# Shaping an antibody against glutaconyl-CoA decarboxylase subunit gamma

A lysine sits between two methionines at a turn in our target, the gamma subunit of glutaconyl-CoA decarboxylase from Clostridia. Our binder is an antibody Fv, with heavy (HC) and light (LC) chains each numbered sequentially. All structures and binding outcomes here are computed, and none has been tested experimentally.

Target: MSVAVNAPMAGKLISVDVKVGDAVKKGDPVATVEAMKMLIKVFAPSDGTVASIDAEPNTNVDPAKAIITLG

Starting design: VH: QVQLKQSGPGLVQPSQSLSITCTVSGFSLSSYPVHWVRQSPGKGLEWLGVINYKGDTKYNTPFTSRLSINKDNSKSQVFFKMNSLQSNDTAIYYCARTSRVGGTYFDYWGQGTLVTVSA VL: DILLTQSPVILSVSPGERVSFSCRASQSIQMYLHWYQQRTNGSPRLLIKYADQLQSGIPSRFSGSGSGTDFTLSINSVESEDIADYYCQQLGFQKITFGAGTKLELK

The two are predicted to dock like this:
């Protein structure tokens, strides 16, 4: 029972704003992506606990790859 | 109180350039991006481009060859210039801002500038 | 590009009725969908951000719902001041796009 948190669009991951073990609620901002010369927040799609951080800051991300896994 | 005030309406001859100044108050241009959006009967609301807090720009693809957005942070002004206007560029032009981070929505808009390109 | 399709084109209602506006995206945009009101001769005004979050200063009769591809804006009891055009907007695939709008009018 895991939930992937994906970027809303292709871009560069700037930061992951949570840590493994953190509790999050649906709609909490959890990461920041740069796209279109803008900083864009990534939001938790559901309640959960951060199980892993699956992407490194300063790398490319897109809607097909998880940035964070919630458990 | 956040405000974006635009220079007044314009009549533009075909092939001429359009210039609009958006003067902002209640926030700093060094902290917030400003976008330009136009609205026409034929195409509705159409995003044109953005200047971010650092002064970097991104333009919507059809406009890249003729659009220039610049700003002066100390005067709180954003400058929109579009070249080679034709009749289908007749529209109301808006400046609008988003938040610095997380903003994919436009929380404040200018009053709009009606631009008419004569036939 | 992601296409936003708003329906219906026109809603005709009486004051006090509940109304719903539909916005459908051509592919999933998760919750990254925003709603605007535009009165005659006015600028767009943000109502709802991120599908269901009411913007500060907007009356509580407005609400939003949906995720993925299907989104709804609702007014639970229409007032005369709500007569306007309503637009949905998204950011994805390196471009900001808007729906074509739904006009709300009184019978």
């Amino acid at each position: 029972m895991s939930v992937a948190v994906n970027a809303p669009m292709a871009g560069k991951l700037i930061s992951v704003d949570v840590k493994v073990g953190d509790a999050v609620k649906k709609g909490d901002p959890v990461a920041t992506v740069e796209a279109m010369k803008m900083l864009i927040k990534v939001f938790a799609p559901s309640d959960g606990t951060v199980a892993s951080i699956d992407a490194e800051p300063n790398t490319n991300v897109d809607p097909a790859k998880a940035i964070i896994t919630l458990g | 109180q956040v405000q974006l005030k635009q220079s007044g309406p314009g009549l533009v001859q075909p092939s001429q350039s359009l210039s609009i100044t958006c003067t902002v108050s209640g926030f700093s241009l060094s902290s917030y991006p400003v976008h330009w959006v136009r609205q026409s009967p034929g195409k509705g609301l159409e995003w044109l481009g953005v200047i971010n807090y650092k002064g970097d720009t991104k333009y919507n693809t059809p406009f890249t060859s003729r659009l220039s957005i610049n700003k002066d942070n100390s005067k709180s002004q954003v400058f929109f210039k579009m070249n080679s206007l034709q009749s289908n560029d007749t529209a109301i032009y808006y400046c609008a801002r988003t938040s610095r981070v997380g903003g994919t929505y436009f929380d404040y808009w200018g009053q709009g500038t009606l631009v008419t390109v004569s036939a | 590009d992601i296409l936003l399709t708003q329906s219906p084109v026109i809603l005709s209602v009486s004051p006090g009725e509940r109304v719903s506006f539909s916005c459908r995206a051509s592919q999933s945009i998760q919750m990254y969908l925003h709603w605007y009101q535009q009165r005659t001769n006015g600028s767009p005004r943000l109502l709802i951000k991120y599908a269901d979050q009411l913007q500060s200063g907007i009356p509580s009769r407005f609400s939003g719902s949906g995720s993925g591809t299907d989104f709804t804006l609702s007014i639970n009891s229409v007032e005369s001041e709500d007569i306007a055009d309503y637009y949905c907007q998204q950011l994805g695939f390196q471009k900001i796009t808007f729906g074509a709008g739904t006009k709300l009018e009184l019978k």

Each round tests substitutions against the parent sequence, meaning the best design so far.

## Round 1

Problem: HC Tyr53 grazes target Leu39, and LC Gly92 grazes target Met9. Is HC Y53K with LC G92I predicted to weaken or strengthen binding?

Solution: Weaken it, so the parent stays. No reliable pose emerges; isoleucine may crowd the glycine's position, but either substitution could be responsible.

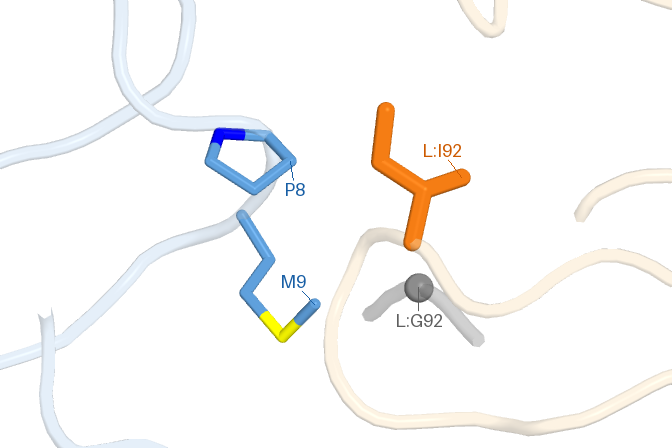
LC G92I near target Pro8 and Met9, with the old side chain gray, the new orange and target residues blue. The close-ups each come from a single predicted structure, whose polar contacts are dashed; the text counts only contacts that most of the models share.

## Round 2

Problem: LC Leu91 rests against target Met9 and Met36, while LC Phe93 skims Met9. How does LC L91I with F93E compare in predicted affinity?

Solution: It outperforms the parent, and both substitutions carry forward. Their contacts persist, LC Gln94 gains target Met9, and HC Lys58 loosens from target Lys37. Perhaps glutamate suits a largely unengaged position better than phenylalanine does.

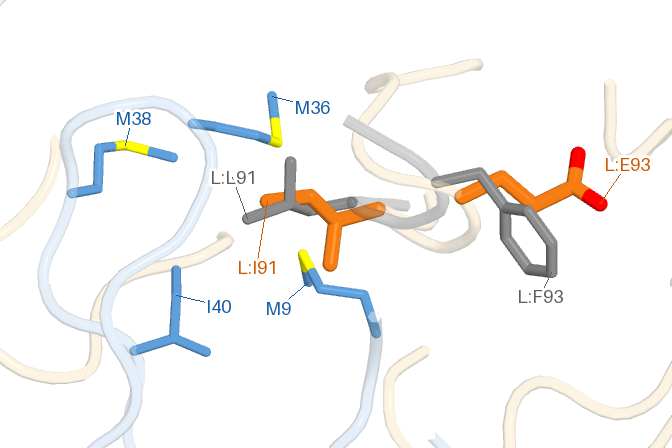
LC L91I and F93E with target Met9, Met36, Met38 and Ile40.

## Round 3

Problem: HC Gly103 brushes target Met38 and Leu39. LC Tyr32 lies against target Pro8 and Phe43, hydrogen-bonding to the latter's backbone. Would HC G103S with LC Y32G be expected to bind more weakly or more strongly?

Solution: Much more weakly, with no dependable pose. Losing the tyrosine's ring and hydroxyl is a plausible cause, though serine may contribute.

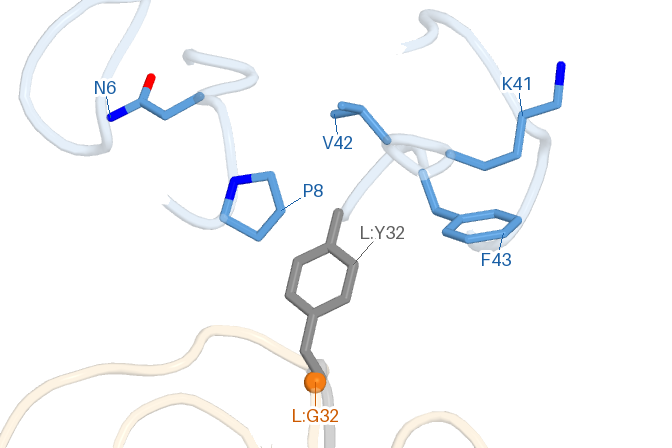
LC Y32G near target Pro8 and Phe43.

## Round 4

Problem: LC Tyr32 and Tyr50 both contact target Phe43, and LC Ile91 meets target Met9 and Met36. LC Y32F, Y50P and I91W together leave predicted binding about equal: true or false?

Solution: False; it is far worse, and the pose is uncertain. A missing hydroxyl, a lost ring and an oversized tryptophan are all suspects.

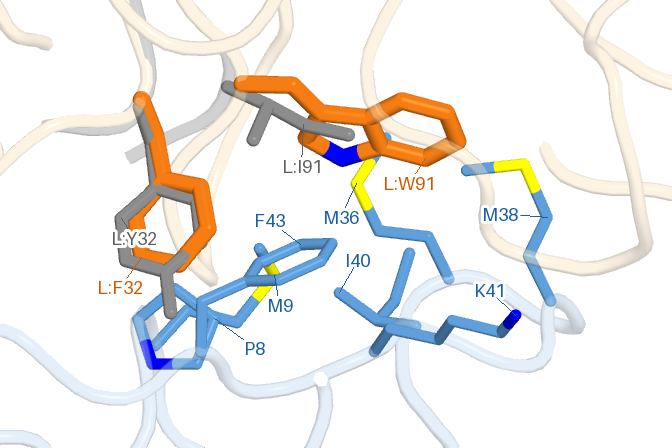
LC Y32F and I91W, overlaid on the parent's pose, near target Pro8, Met9, Met36 and Phe43.

## Round 5

Problem: HC Asp56 touches target Lys37, and HC Gly102 hydrogen-bonds backbone to backbone with target Leu39. Does HC D56Q with G102K weaken or strengthen the modeled association?

Solution: It weakens it greatly, leaving no trustworthy pose. The pair removes a negative charge and adds a positive one, which may be unwelcome near the target's lysines.

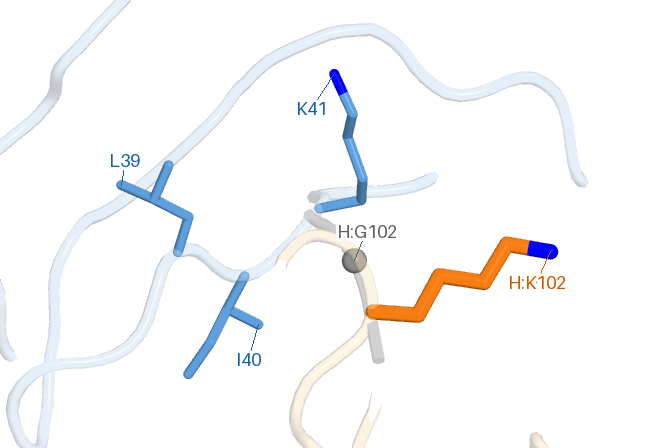
HC G102K beside target Leu39, Ile40 and Lys41.

## Round 6

Problem: HC Asn52 hydrogen-bonds to the backbone of target Lys37, and LC Ile91 contacts target Met9 and Met36. How does HC N52V with LC I91L compare in computed affinity?

Solution: It falls short. Leucine keeps both methionines, while valine touches target Lys37 and Met38 but loses the hydrogen bond. That loss may matter, although undoing L91I could too.

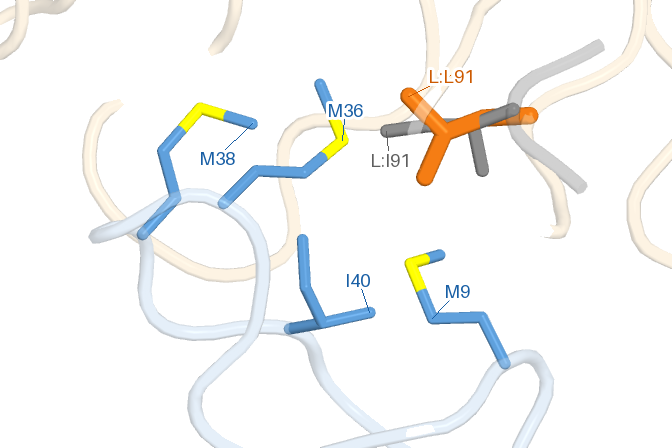
LC I91L among target Met9, Met36, Met38 and Ile40.

## Round 7

Problem: LC Tyr50 leans on target Phe43, and LC Asp52 forms a salt bridge with target Lys26. Would LC Y50K with D52L be predicted to bind more weakly or more strongly?

Solution: More weakly. Both new residues reach the same partners, but the aromatic pairing and salt bridge disappear, and LC Met31 leaves target Phe43. Proximity apparently cannot replace matching chemistry.

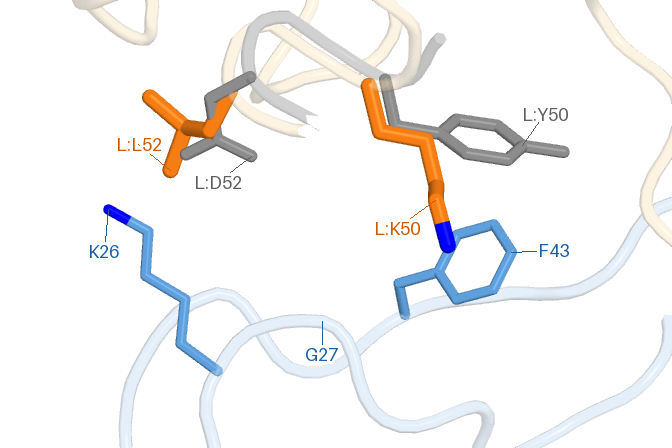
LC Y50K and D52L near target Lys26 and Phe43.

## Round 8

Problem: LC Gln94 contacts target Met9 and Met36 and hydrogen-bonds to the backbone of target Ala10. LC Q94E leaves modeled affinity about equal: true or false?

Solution: False; it improves, and Q94E joins the parent. Glu94 only grazes target Met36, LC Ile96 loosens from that methionine, and LC Glu93 gains target Ala10. These contacts do not explain the improvement.

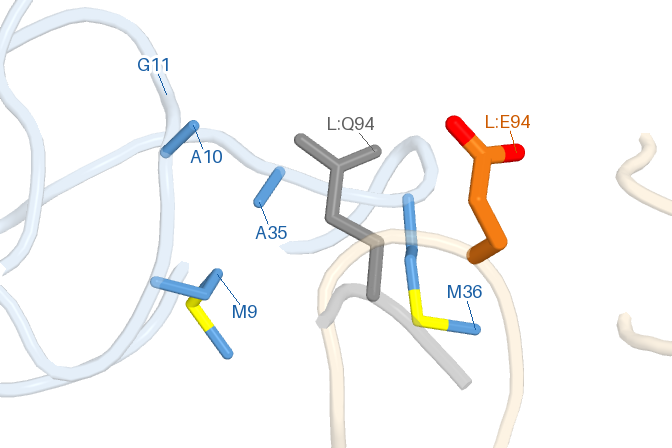
LC Q94E near target Met9, Ala10 and Met36.

## Round 9

Problem: LC Lys95 lightly touches target Met36. Is LC K95P expected to weaken or strengthen binding?

Solution: Weaken it sharply. Proline makes no lasting contact, and LC Glu93 loses target Ala10, although LC Glu94 and Ile96 gain target Met36 and LC Met31 gains target Pro45. Proline may constrain the loop unfavorably.

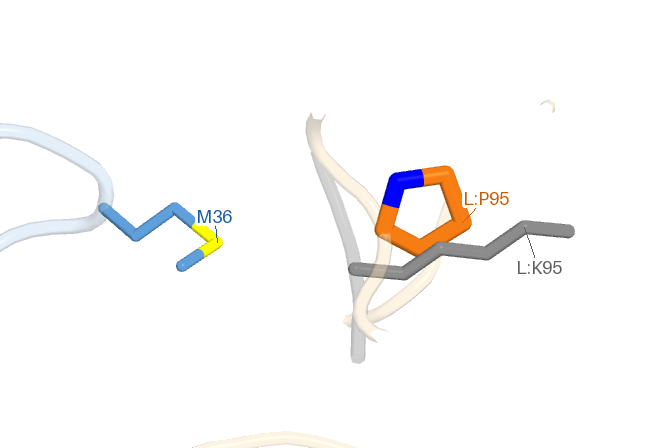
LC K95P beside target Met36.

## Round 10

Problem: LC Tyr50 meets target Phe43, LC Asp52 pairs with target Lys26, and LC Gly92 skims target Met9 and Met36. How do LC Y50N, D52G and G92Y together compare in predicted affinity?

Solution: They fall far short, without a credible pose. Removing a ring and a charge while adding bulk at position 92 offers several possible causes.

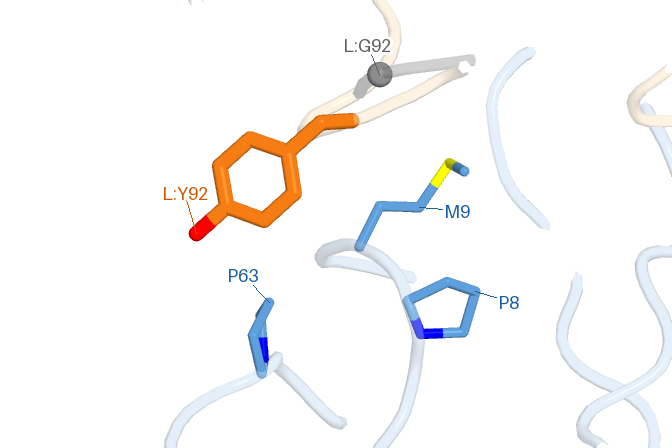
LC G92Y near target Pro8, Met9 and Pro63.

## Round 11

Problem: HC Thr57 brushes target Lys37, and LC Ile91 sits against target Met9 and Met36. Would HC T57S with LC I91V bind more weakly or more strongly in the model?

Solution: Far more weakly, and the pose is unresolved. Valine may underfill the space between the methionines, but its effect is not isolated.

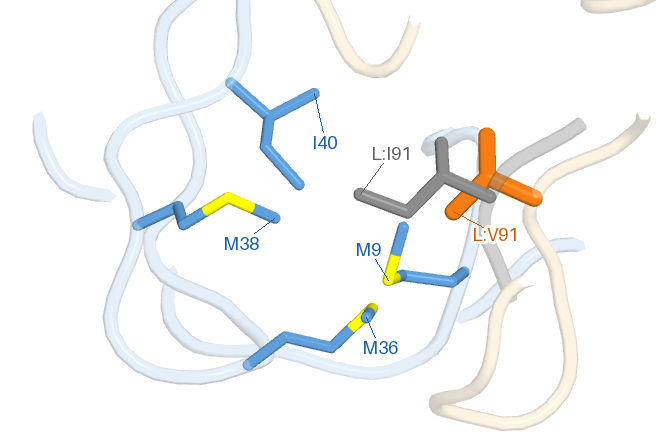
LC I91V among target Met9, Met36, Met38 and Ile40.

## Round 12

Problem: LC Tyr32 engages target Pro8 and Phe43, while LC Ile96 grazes target Met36. LC Y32A with I96V leaves predicted binding about equal: true or false?

Solution: False; it is far worse, with no convincing pose. Alanine supplies neither ring nor hydroxyl, the likelier problem given Ile96's marginal contact.

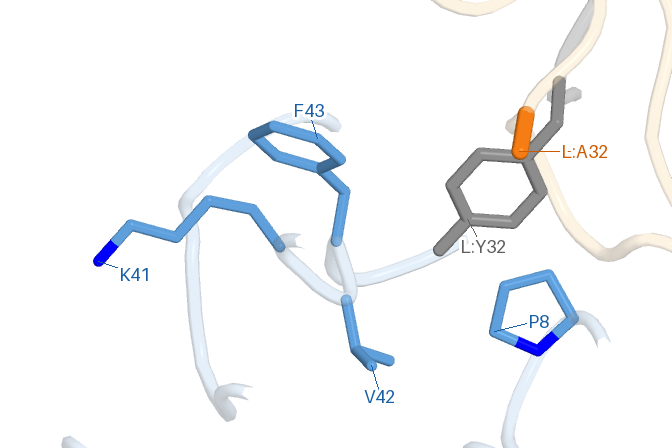
LC Y32A near target Pro8 and Phe43.

## Round 13

Problem: HC Gly102 makes backbone hydrogen bonds with target Leu39 and Lys41. Does HC G102K alone weaken or strengthen the computed association?

Solution: It weakens it greatly, and no reliable pose remains. In this parent, lysine may be repelled by target Lys41 and nearby HC Arg100.

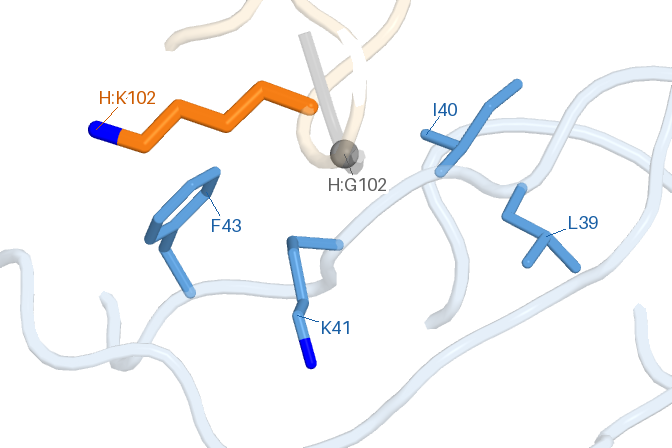
HC G102K near target Leu39, Ile40, Lys41 and Phe43.

## Round 14

Problem: HC Asp56 contacts target Lys37, while HC Lys58 skims target Met36 and Lys37. How does HC D56E with K58L compare in expected affinity?

Solution: It outperforms the parent, and both are kept. Leu58 settles against target Met36, while Glu56 only grazes Lys37. HC Pro33 gains target Met38, and LC Glu93 loses target Ala10. Trading positive charge for hydrophobic contact plausibly helps.

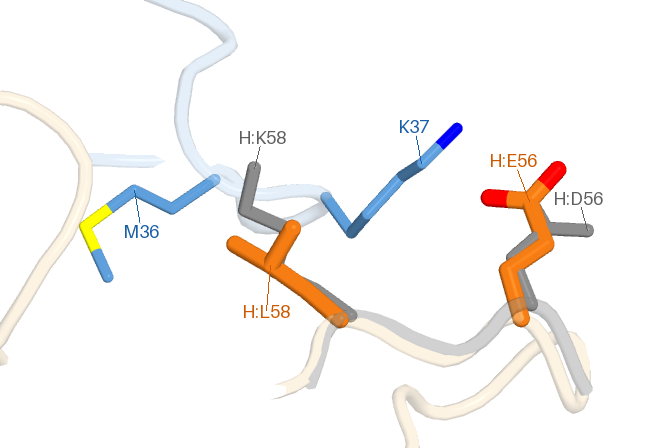
HC D56E and K58L beside target Met36 and Lys37.

## Round 15

Problem: HC Arg100 and Tyr105 make no persistent target contact, and HC Gly102 hydrogen-bonds to the backbone of target Leu39. Would HC R100E, G102K and Y105E together be predicted to bind more weakly or more strongly?

Solution: More strongly, and all are kept. Glu100 forms a salt bridge with target Lys41. Lys102 lies along target Thr32, Leu39 and Lys41, hydrogen-bonding to Thr32 and, backbone to backbone, to Lys41. Glu105 stays unengaged, and HC Pro33 loses target Met38. Since G102K alone fared badly, the newly acidic surroundings may be what accommodates it.

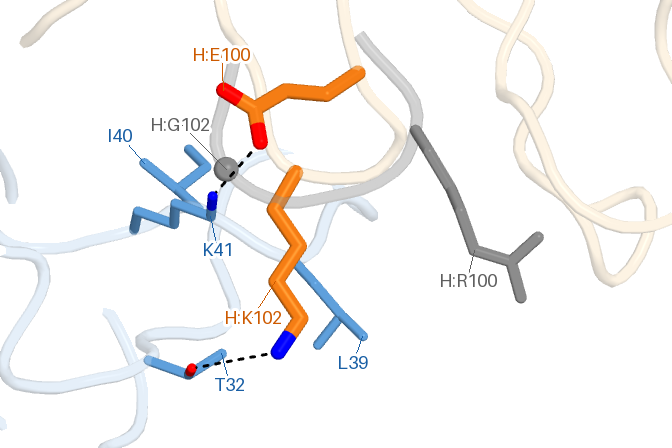
HC R100E and G102K with target Thr32, Leu39, Ile40 and Lys41.

## What the target wants

The best design carries HC D56E, K58L, R100E, G102K and Y105E, plus LC L91I, F93E and Q94E. Its modeled interface is confident, and its predicted binding is far better than the starting design's.

Final design: VH: QVQLKQSGPGLVQPSQSLSITCTVSGFSLSSYPVHWVRQSPGKGLEWLGVINYKGETLYNTPFTSRLSINKDNSKSQVFFKMNSLQSNDTAIYYCARTSEVKGTEFDYWGQGTLVTVSA VL: DILLTQSPVILSVSPGERVSFSCRASQSIQMYLHWYQQRTNGSPRLLIKYADQLQSGIPSRFSGSGSGTDFTLSINSVESEDIADYYCQQIGEEKITFGAGTKLELK

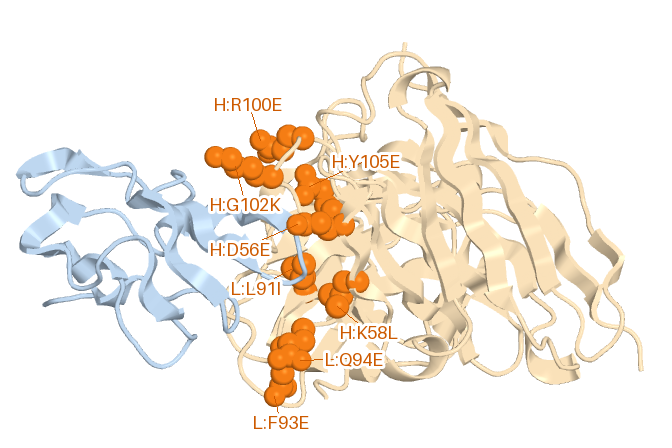
The whole final complex, with the target pale blue, the binder pale orange and side chains that differ from the start as orange spheres.

The predictions favor hydrophobic cover for the target's methionines: LC Ile91 on Met9 and Met36, HC Trp47 and Leu58 on Met36, and HC His35 and Val50 on Met38. They favor tyrosines at LC 32 and 50 against target Phe43, and acids at LC 52 and HC 100 opposite target Lys26 and Lys41. Polar side chains at HC Asn52 and LC Gln30 and Tyr32 hold the target's backbone, and glutamate is preferred to glutamine at LC 94.

They disfavor proline at LC 95, and lysine at HC 102 without its acidic neighbors. Variants that enlarge LC Gly92, put valine or tryptophan at LC 91, or replace either tyrosine facing Phe43 also fare worse, though always alongside other substitutions.